# Reading a minibinder interface on Hcp

A tryptophan on a β-strand near the end of the chain marks this site on Hcp, the type VI secretion system tube protein from Cellulomonas. A helical minibinder of 72 residues lies against that strand and its neighbors. Every structure and verdict here comes from computation, not from measured affinity.

Target sequence: MTTYLRLESIDGDAASRGHEKWIEVDSISWGAAAATSAGSGRASGRVTPEPLRLTTRPGRHSPGVLRALLDGTKVPSARVERTAGGEQEVTVERWELTNARVVAHTRDVADDAGTESITLEYGRVAYSVILRTASGKVGKTFTTAWDTATGIVT

Starting binder: DEEEEEESSENSRALRSLAREAVRFAKANGIDSKMSVLMLFLAMAQAAGQSVSQEQMAEILALMAKLMKEAS

Predicted structure:
Amino acid sequence: MTTYLRLESIDGDAASRGHEKWIEVDSISWGAAAATSAGSGRASGRVTPEPLRLTTRPGRHSPGVLRALLDGTKVPSARVERTAGGEQEVTVERWELTNARVVAHTRDVADDAGTESITLEYGRVAYSVILRTASGKVGKTFTTAWDTATGIVT
Amino acid sequence: DEEEEEESSENSRALRSLAREAVRFAKANGIDSKMSVLMLFLAMAQAAGQSVSQEQMAEILALMAKLMKEAS
């Protein structure tokens, strides 16, 4: 499984077919938050999506990401795709972020194994799970979108 | 009224069934993020014509988190 990030106007180092100039992603962390009722331990408050957190390797994208953090420039479109398969990669998960913003950019500069973390807020996220048949063709696709300003789920 | 209670009970049962199905699909496809599983569930609920309130969403999120921790 390989995961790729595309930030509009910020090129990465990926060379894989279908993801040329994307940013290779080592991990994704994506959670939801809800308040809990006192005494019950059940989640009873409004559920909100958390920012998308990504671990990457430093590369040609890193200065542009840092600049976007420092000057607050919105990233109008960002996409994350998780792929499966060996000889022919197929997308099995997709995040489509609208009006994204870099809100954290960290670098852990260790000798040979530098790491990087990028945190993205977004105005809207469309998340898809793309099920594949045994032959790798698209089966069923599940898609949901969440507008973070209005709370509308479509 | 008994019709309203029956529809609410059917909706709640349908949502719990969809939550179990969403967790099953998530495990089979290596999807382990709480938000990813929640978004998958919401897509399945929409396809099944089931509405989800904020209170139900919080309860379903908690149920799915518990099911994701269970071995198989």

Each mutant is made from the best design so far, the incumbent, and compared with it. Substitutions are always in the binder.

## Helix 2 and the target's strands

The first mutant combines L42S and E59I. In helix 2, L42 rests against the target's T144, W146 and V153, while E59 in helix 3 only grazes target A43. True or false: this mutant is predicted to bind less tightly than the starting design.

True, and by a wide margin. The mutant has no reliable pose, so its contacts cannot be read. Serine probably leaves a hydrophobic patch uncovered, although E59I may share the blame. The starting design stays.

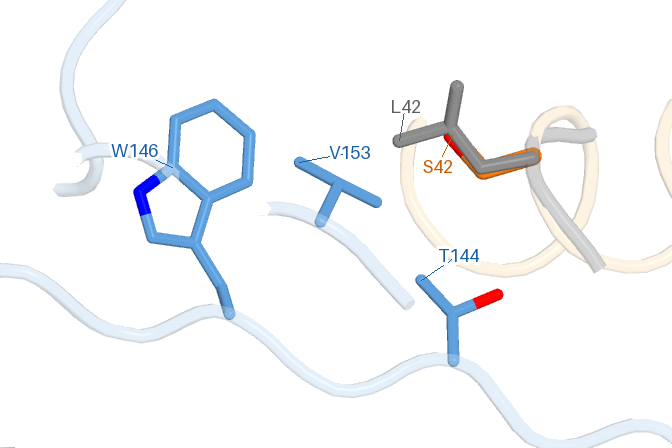
L42S beside target T144, W146 and V153, with the old side chain gray, the new one orange and target residues blue. Throughout, dashed lines are the polar contacts of just the one model drawn; only those that persist from model to model count as bonds in the text.

A47, also in helix 2, makes no lasting contact with the target. If the incumbent acquires A47E, which way does predicted binding move?

Upward. The glutamate forms a salt bridge with target K140, a charge that alanine cannot pair with, and this likely accounts for the gain. The A47E mutant becomes the incumbent.

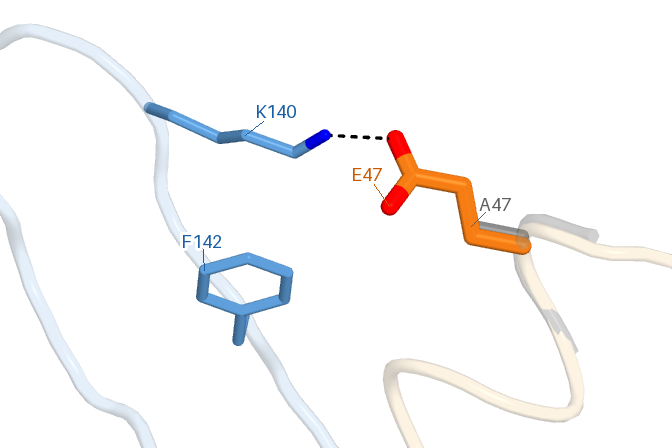
A47E with target K140 and F142.

L40 in helix 2 lies against the target's V129 and F142. Is L40Y predicted to be beneficial, detrimental or neutral?

Detrimental. Tyrosine touches the same two residues, but binder F25 loses target F142 and binder I31 loses target V129. The larger ring seems to crowd its neighbors off their partners, and it is not kept.

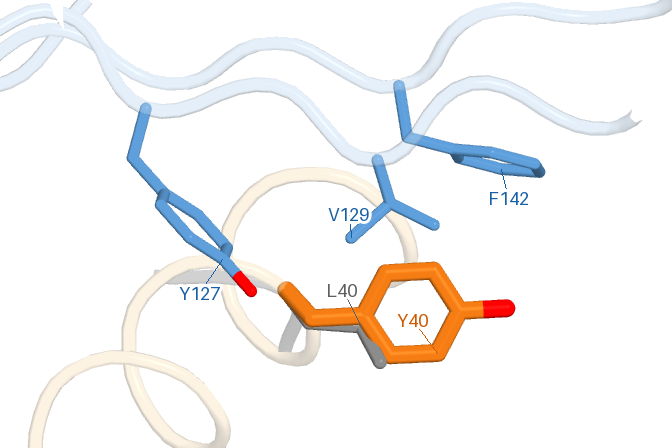
L40Y with target Y127, V129 and F142.

M35, early in helix 2, nestles among the target's W30, G31, A32, P49 and W146 and makes a backbone hydrogen bond with W30. How does M35L fare against the incumbent in the prediction?

Far worse, and it is dropped. Leucine keeps all those contacts, so they do not explain the decline. Elsewhere, binder L42 loses target W146, and the backbone hydrogen bond to target R82 passes from binder N29 to G30. A branched side chain may seat the helix differently from flexible methionine.

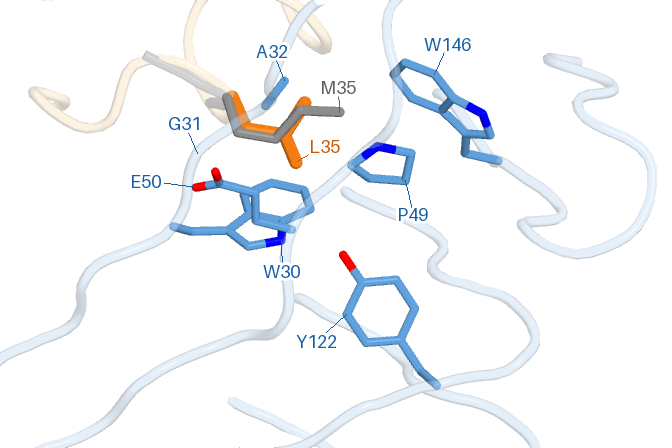
M35L with target W30, G31, A32, P49 and W146.

The next mutant pairs S36A with E47A, both in helix 2. S36 sits against target Y127, and E47 holds the salt bridge to target K140. Is the pair expected to enhance affinity, reduce it or leave it alone?

To reduce it sharply, so the incumbent stands. No trustworthy pose emerges. E47A merely restores the starting residue, and the starting design does have a defined pose, so the small, polar S36 probably matters in its own right.

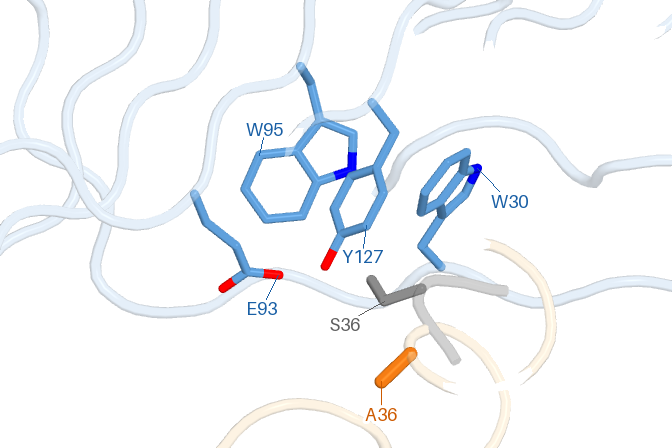
S36A, overlaid on the incumbent's pose, with target W30, E93, W95 and Y127.

## The flanks of the interface

A58 in helix 3 brushes the target's G45 and V47. True or false: the A58V mutant is predicted to bind less tightly than the incumbent.

False; modelled binding is roughly equal. Valine makes fuller contact with target V47, but a little more hydrophobic surface at this edge apparently adds nothing useful. Alanine stays.

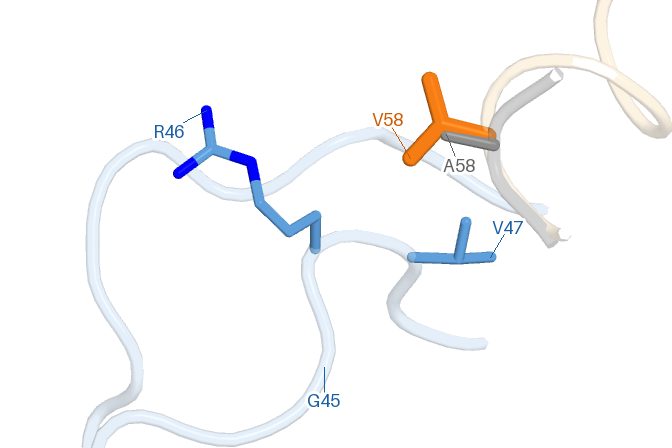
A58V with target G45, R46 and V47.

Q46 in helix 2 just reaches target T154, and E59 has no steady partner. Suppose the incumbent acquires both Q46K and E59S. In which direction does predicted binding go?

It rises. The lysine lies along target T154 and hydrogen-bonds to the backbone of target T143, while S59 makes no lasting contact. The long, amine-tipped side chain is a plausible cause, but neither substitution is tested alone. Both join E47 in the new incumbent.

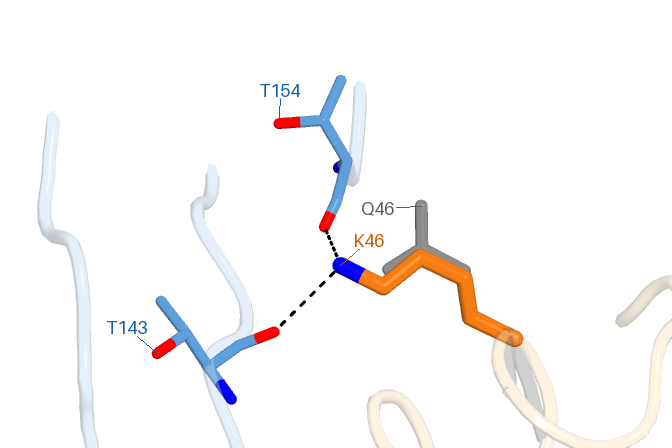
Q46K with target T143 and T154.

## Around the target's two tryptophans

V37T and M39F arrive together in helix 2. V37 has no regular target contact. M39 spans the target's W30, Y127, T144, A145 and W146, with a backbone hydrogen bond to T144. Which label fits the predicted effect: beneficial, detrimental or neutral?

Detrimental, and neither is kept. T37 finds no partner, while F39 gains target V125 and gives up A145. Binder M35 and L38 both lose target W146, and binder N29 loses its bond to target R82. The rigid ring may hold the helix away from the tryptophan, though V37T could contribute.

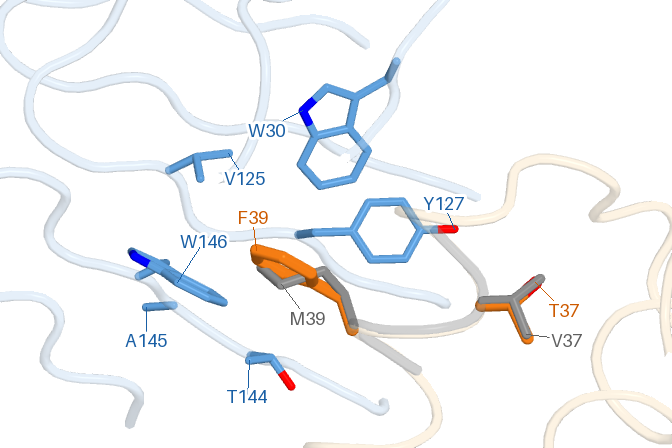
M39F and V37T with target W30, V125, Y127, T144, A145 and W146.

Now M39F comes with M57Q. M39 occupies the same pocket beside target W30 and W146, and M57 in helix 3 covers target V47 and W146. How does this mutant compare with the incumbent in the model?

It fares far worse and is discarded. F39 again trades target A145 for V125, and binder M35, L38 and N29 lose the same contacts as before. Q57 only skims target V47, W146 and V153. The steeper fall suggests that a polar amide is poor cover for this hydrophobic surface.

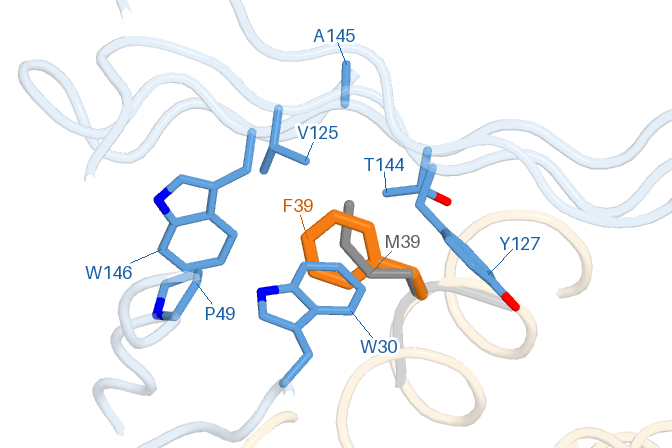
M39F with target W30, P49, V125, Y127, T144, A145 and W146.

Another mutant joins M35Q and L40F. M35 reaches from target W30 to W146, and L40 leans on target F142. Would you class it as affinity-enhancing, affinity-reducing or neutral in the prediction?

Strongly affinity-reducing, so the incumbent remains. Q35 bonds to the backbone of target W30 but misses W146, which binder L42 also loses. F40 touches target V129 and F142, while binder F25 shifts from F142 to V129 and binder I31 loses V129. New contact between binder E47 and target K140 does not rescue it. The crowding recalls L40Y, but either substitution could be responsible.

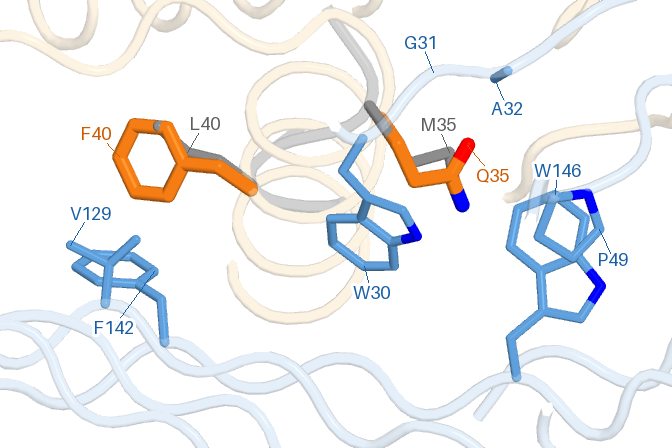
M35Q and L40F with target W30, G31, A32, P49, V129, F142 and W146.

G30Q alters a binder loop glycine that barely meets target R82, and the accompanying M39L replaces the methionine stretching from target W30 to A145 and W146. True or false: predicted binding is weaker than the incumbent's.

True, and the pair is set aside. Q30 only grazes target M1 and R82. L39 misses target A145, binder L42 loses target W146, and binder K46 loses its bond to target T143. Leucine may lack the reach, or the loop may need glycine's flexibility.

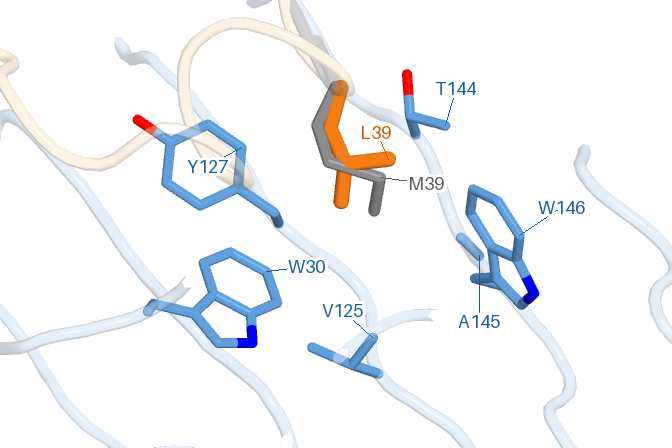
M39L with target W30, V125, Y127, T144, A145 and W146.

N29, at the end of helix 1, bonds through its backbone to target R82, and M35 fills its niche by target W30, P49 and W146. If the incumbent takes on N29W and M35F, where does predicted binding head?

Steeply downward, and both are rejected. W29 keeps the bond and adds target V92 and L131, F35 retains methionine's partners, and binder L40 gains target V129. Yet binder F25 loses target F142, and binder L38 loses target W146. The added bulk may disturb the existing fit, with neither ring singled out.

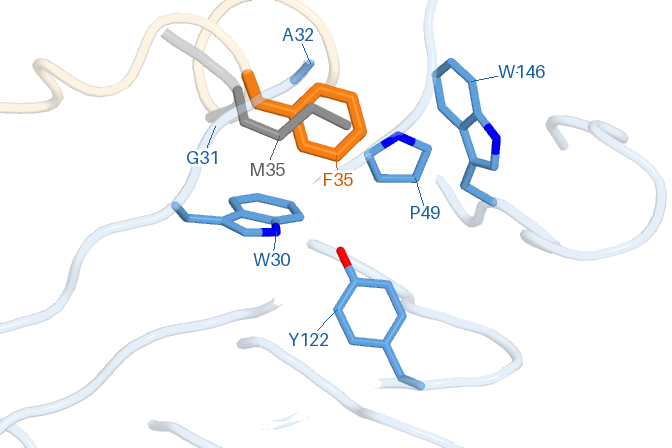
M35F with target W30, G31, A32, P49, Y122 and W146.

## The polar rim

E47 pairs with target K140, and Q54 in helix 3 hydrogen-bonds to the backbone of target V47. Choose a predicted label for E47N with Q54D: beneficial, detrimental or neutral.

Neutral, so the incumbent is unchanged. N47 barely reaches target K140 and F142, and D54 lies against target R46 instead of bonding to V47. An acid beside that arginine might offset the lost salt bridge, but the contacts do not settle it.

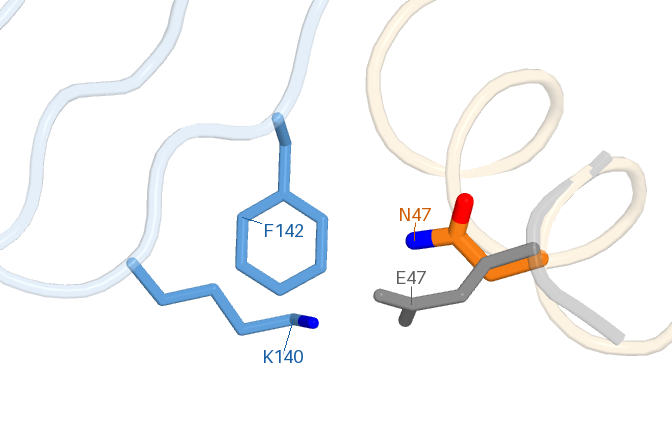
E47N with target K140 and F142.

## The methionines of helix 2

M35L returns, this time in an incumbent carrying K46 and S59. M35 still contacts target W30, G31, A32, P49 and W146. How does the mutant fare in the prediction?

It fares worse, though less drastically than before, and is not adopted. L35 bonds to the backbone of target W30 but loses A32, and binder L40 picks up target V129. Binder L42 again loses target W146, which supports the idea that leucine unsettles the helix.

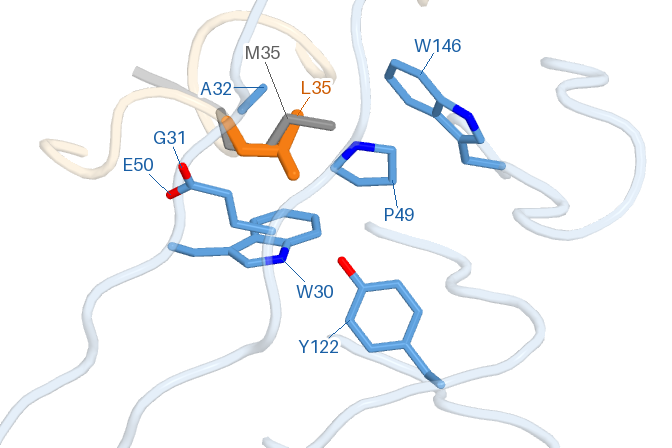
M35L with target W30, G31, A32, P49 and W146.

M39F now appears alone, replacing the side chain that touches target W30, Y127, T144, A145 and W146. Is it predicted to be affinity-enhancing, affinity-reducing or neutral?

Affinity-reducing, so methionine stays. The ring once more gains target V125 and loses A145, and binder M35, L38 and L42 all lose target W146. Phenylalanine is thus enough to cause a decline, probably by propping the helix off the tryptophan.

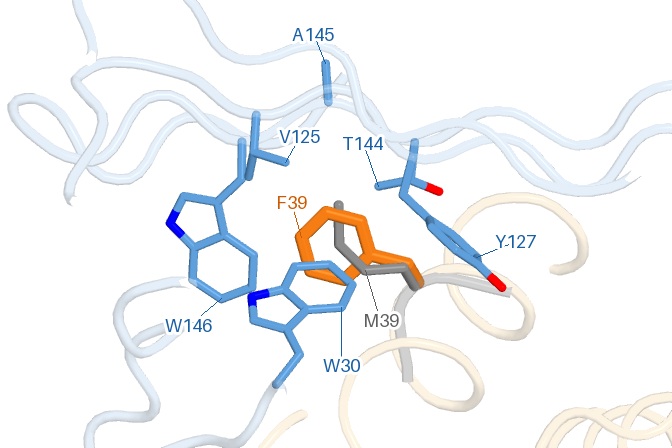
M39F with target W30, V125, Y127, T144, A145 and W146.

M35I puts a β-branched side chain where methionine meets target W30, G31, A32, P49 and W146. True or false: this mutant is expected to bind less tightly than the incumbent.

True, much less tightly. I35 and binder L42 both miss target W146, and binder M39 loses target A145. The bond to target R82 moves from binder N29 to G30, and binder L40 gains target V129. Isoleucine seems too short and stiff to fit as methionine does.

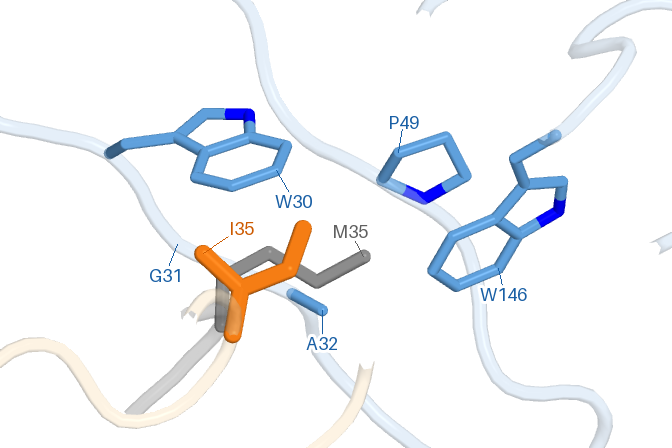
M35I with target W30, G31, A32, P49 and W146.

## What this surface asks of a binder

The best design carries Q46K, A47E and E59S. Its predicted binding is far better than the starting design's, and its interface is modelled with confidence.

Final binder: DEEEEEESSENSRALRSLAREAVRFAKANGIDSKMSVLMLFLAMAKEAGQSVSQEQMASILALMAKLMKEAS

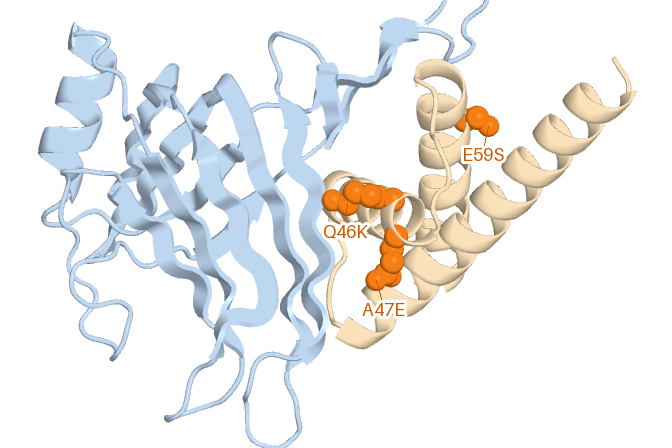
The final complex, with the target pale blue, the binder pale orange and the side chains that differ from the start as orange spheres.

The predictions favor a hydrophobic cluster of binder M35, L38, M39, L42 and M57 around target W146. Flexible, unbranched methionine is preferred at 35 and 39, where every mutant with a replacement does worse and loses some contact with that tryptophan. Binder position 40 favors leucine over an aromatic ring, leaving room for F25 and I31 on target F142 and V129. Paired substitutions suggest keeping serine at 36 and nonpolar side chains at 42 and 57.

At the rim, the predictions favor binder E47 facing target K140, although the N47 and D54 combination does about as well. They also favor binder K46 reaching the backbone of target T143, tested only alongside S59. Position 58 accepts alanine or valine. What they discourage is added bulk, branching or polarity in the core, even when the new side chain gains contacts of its own.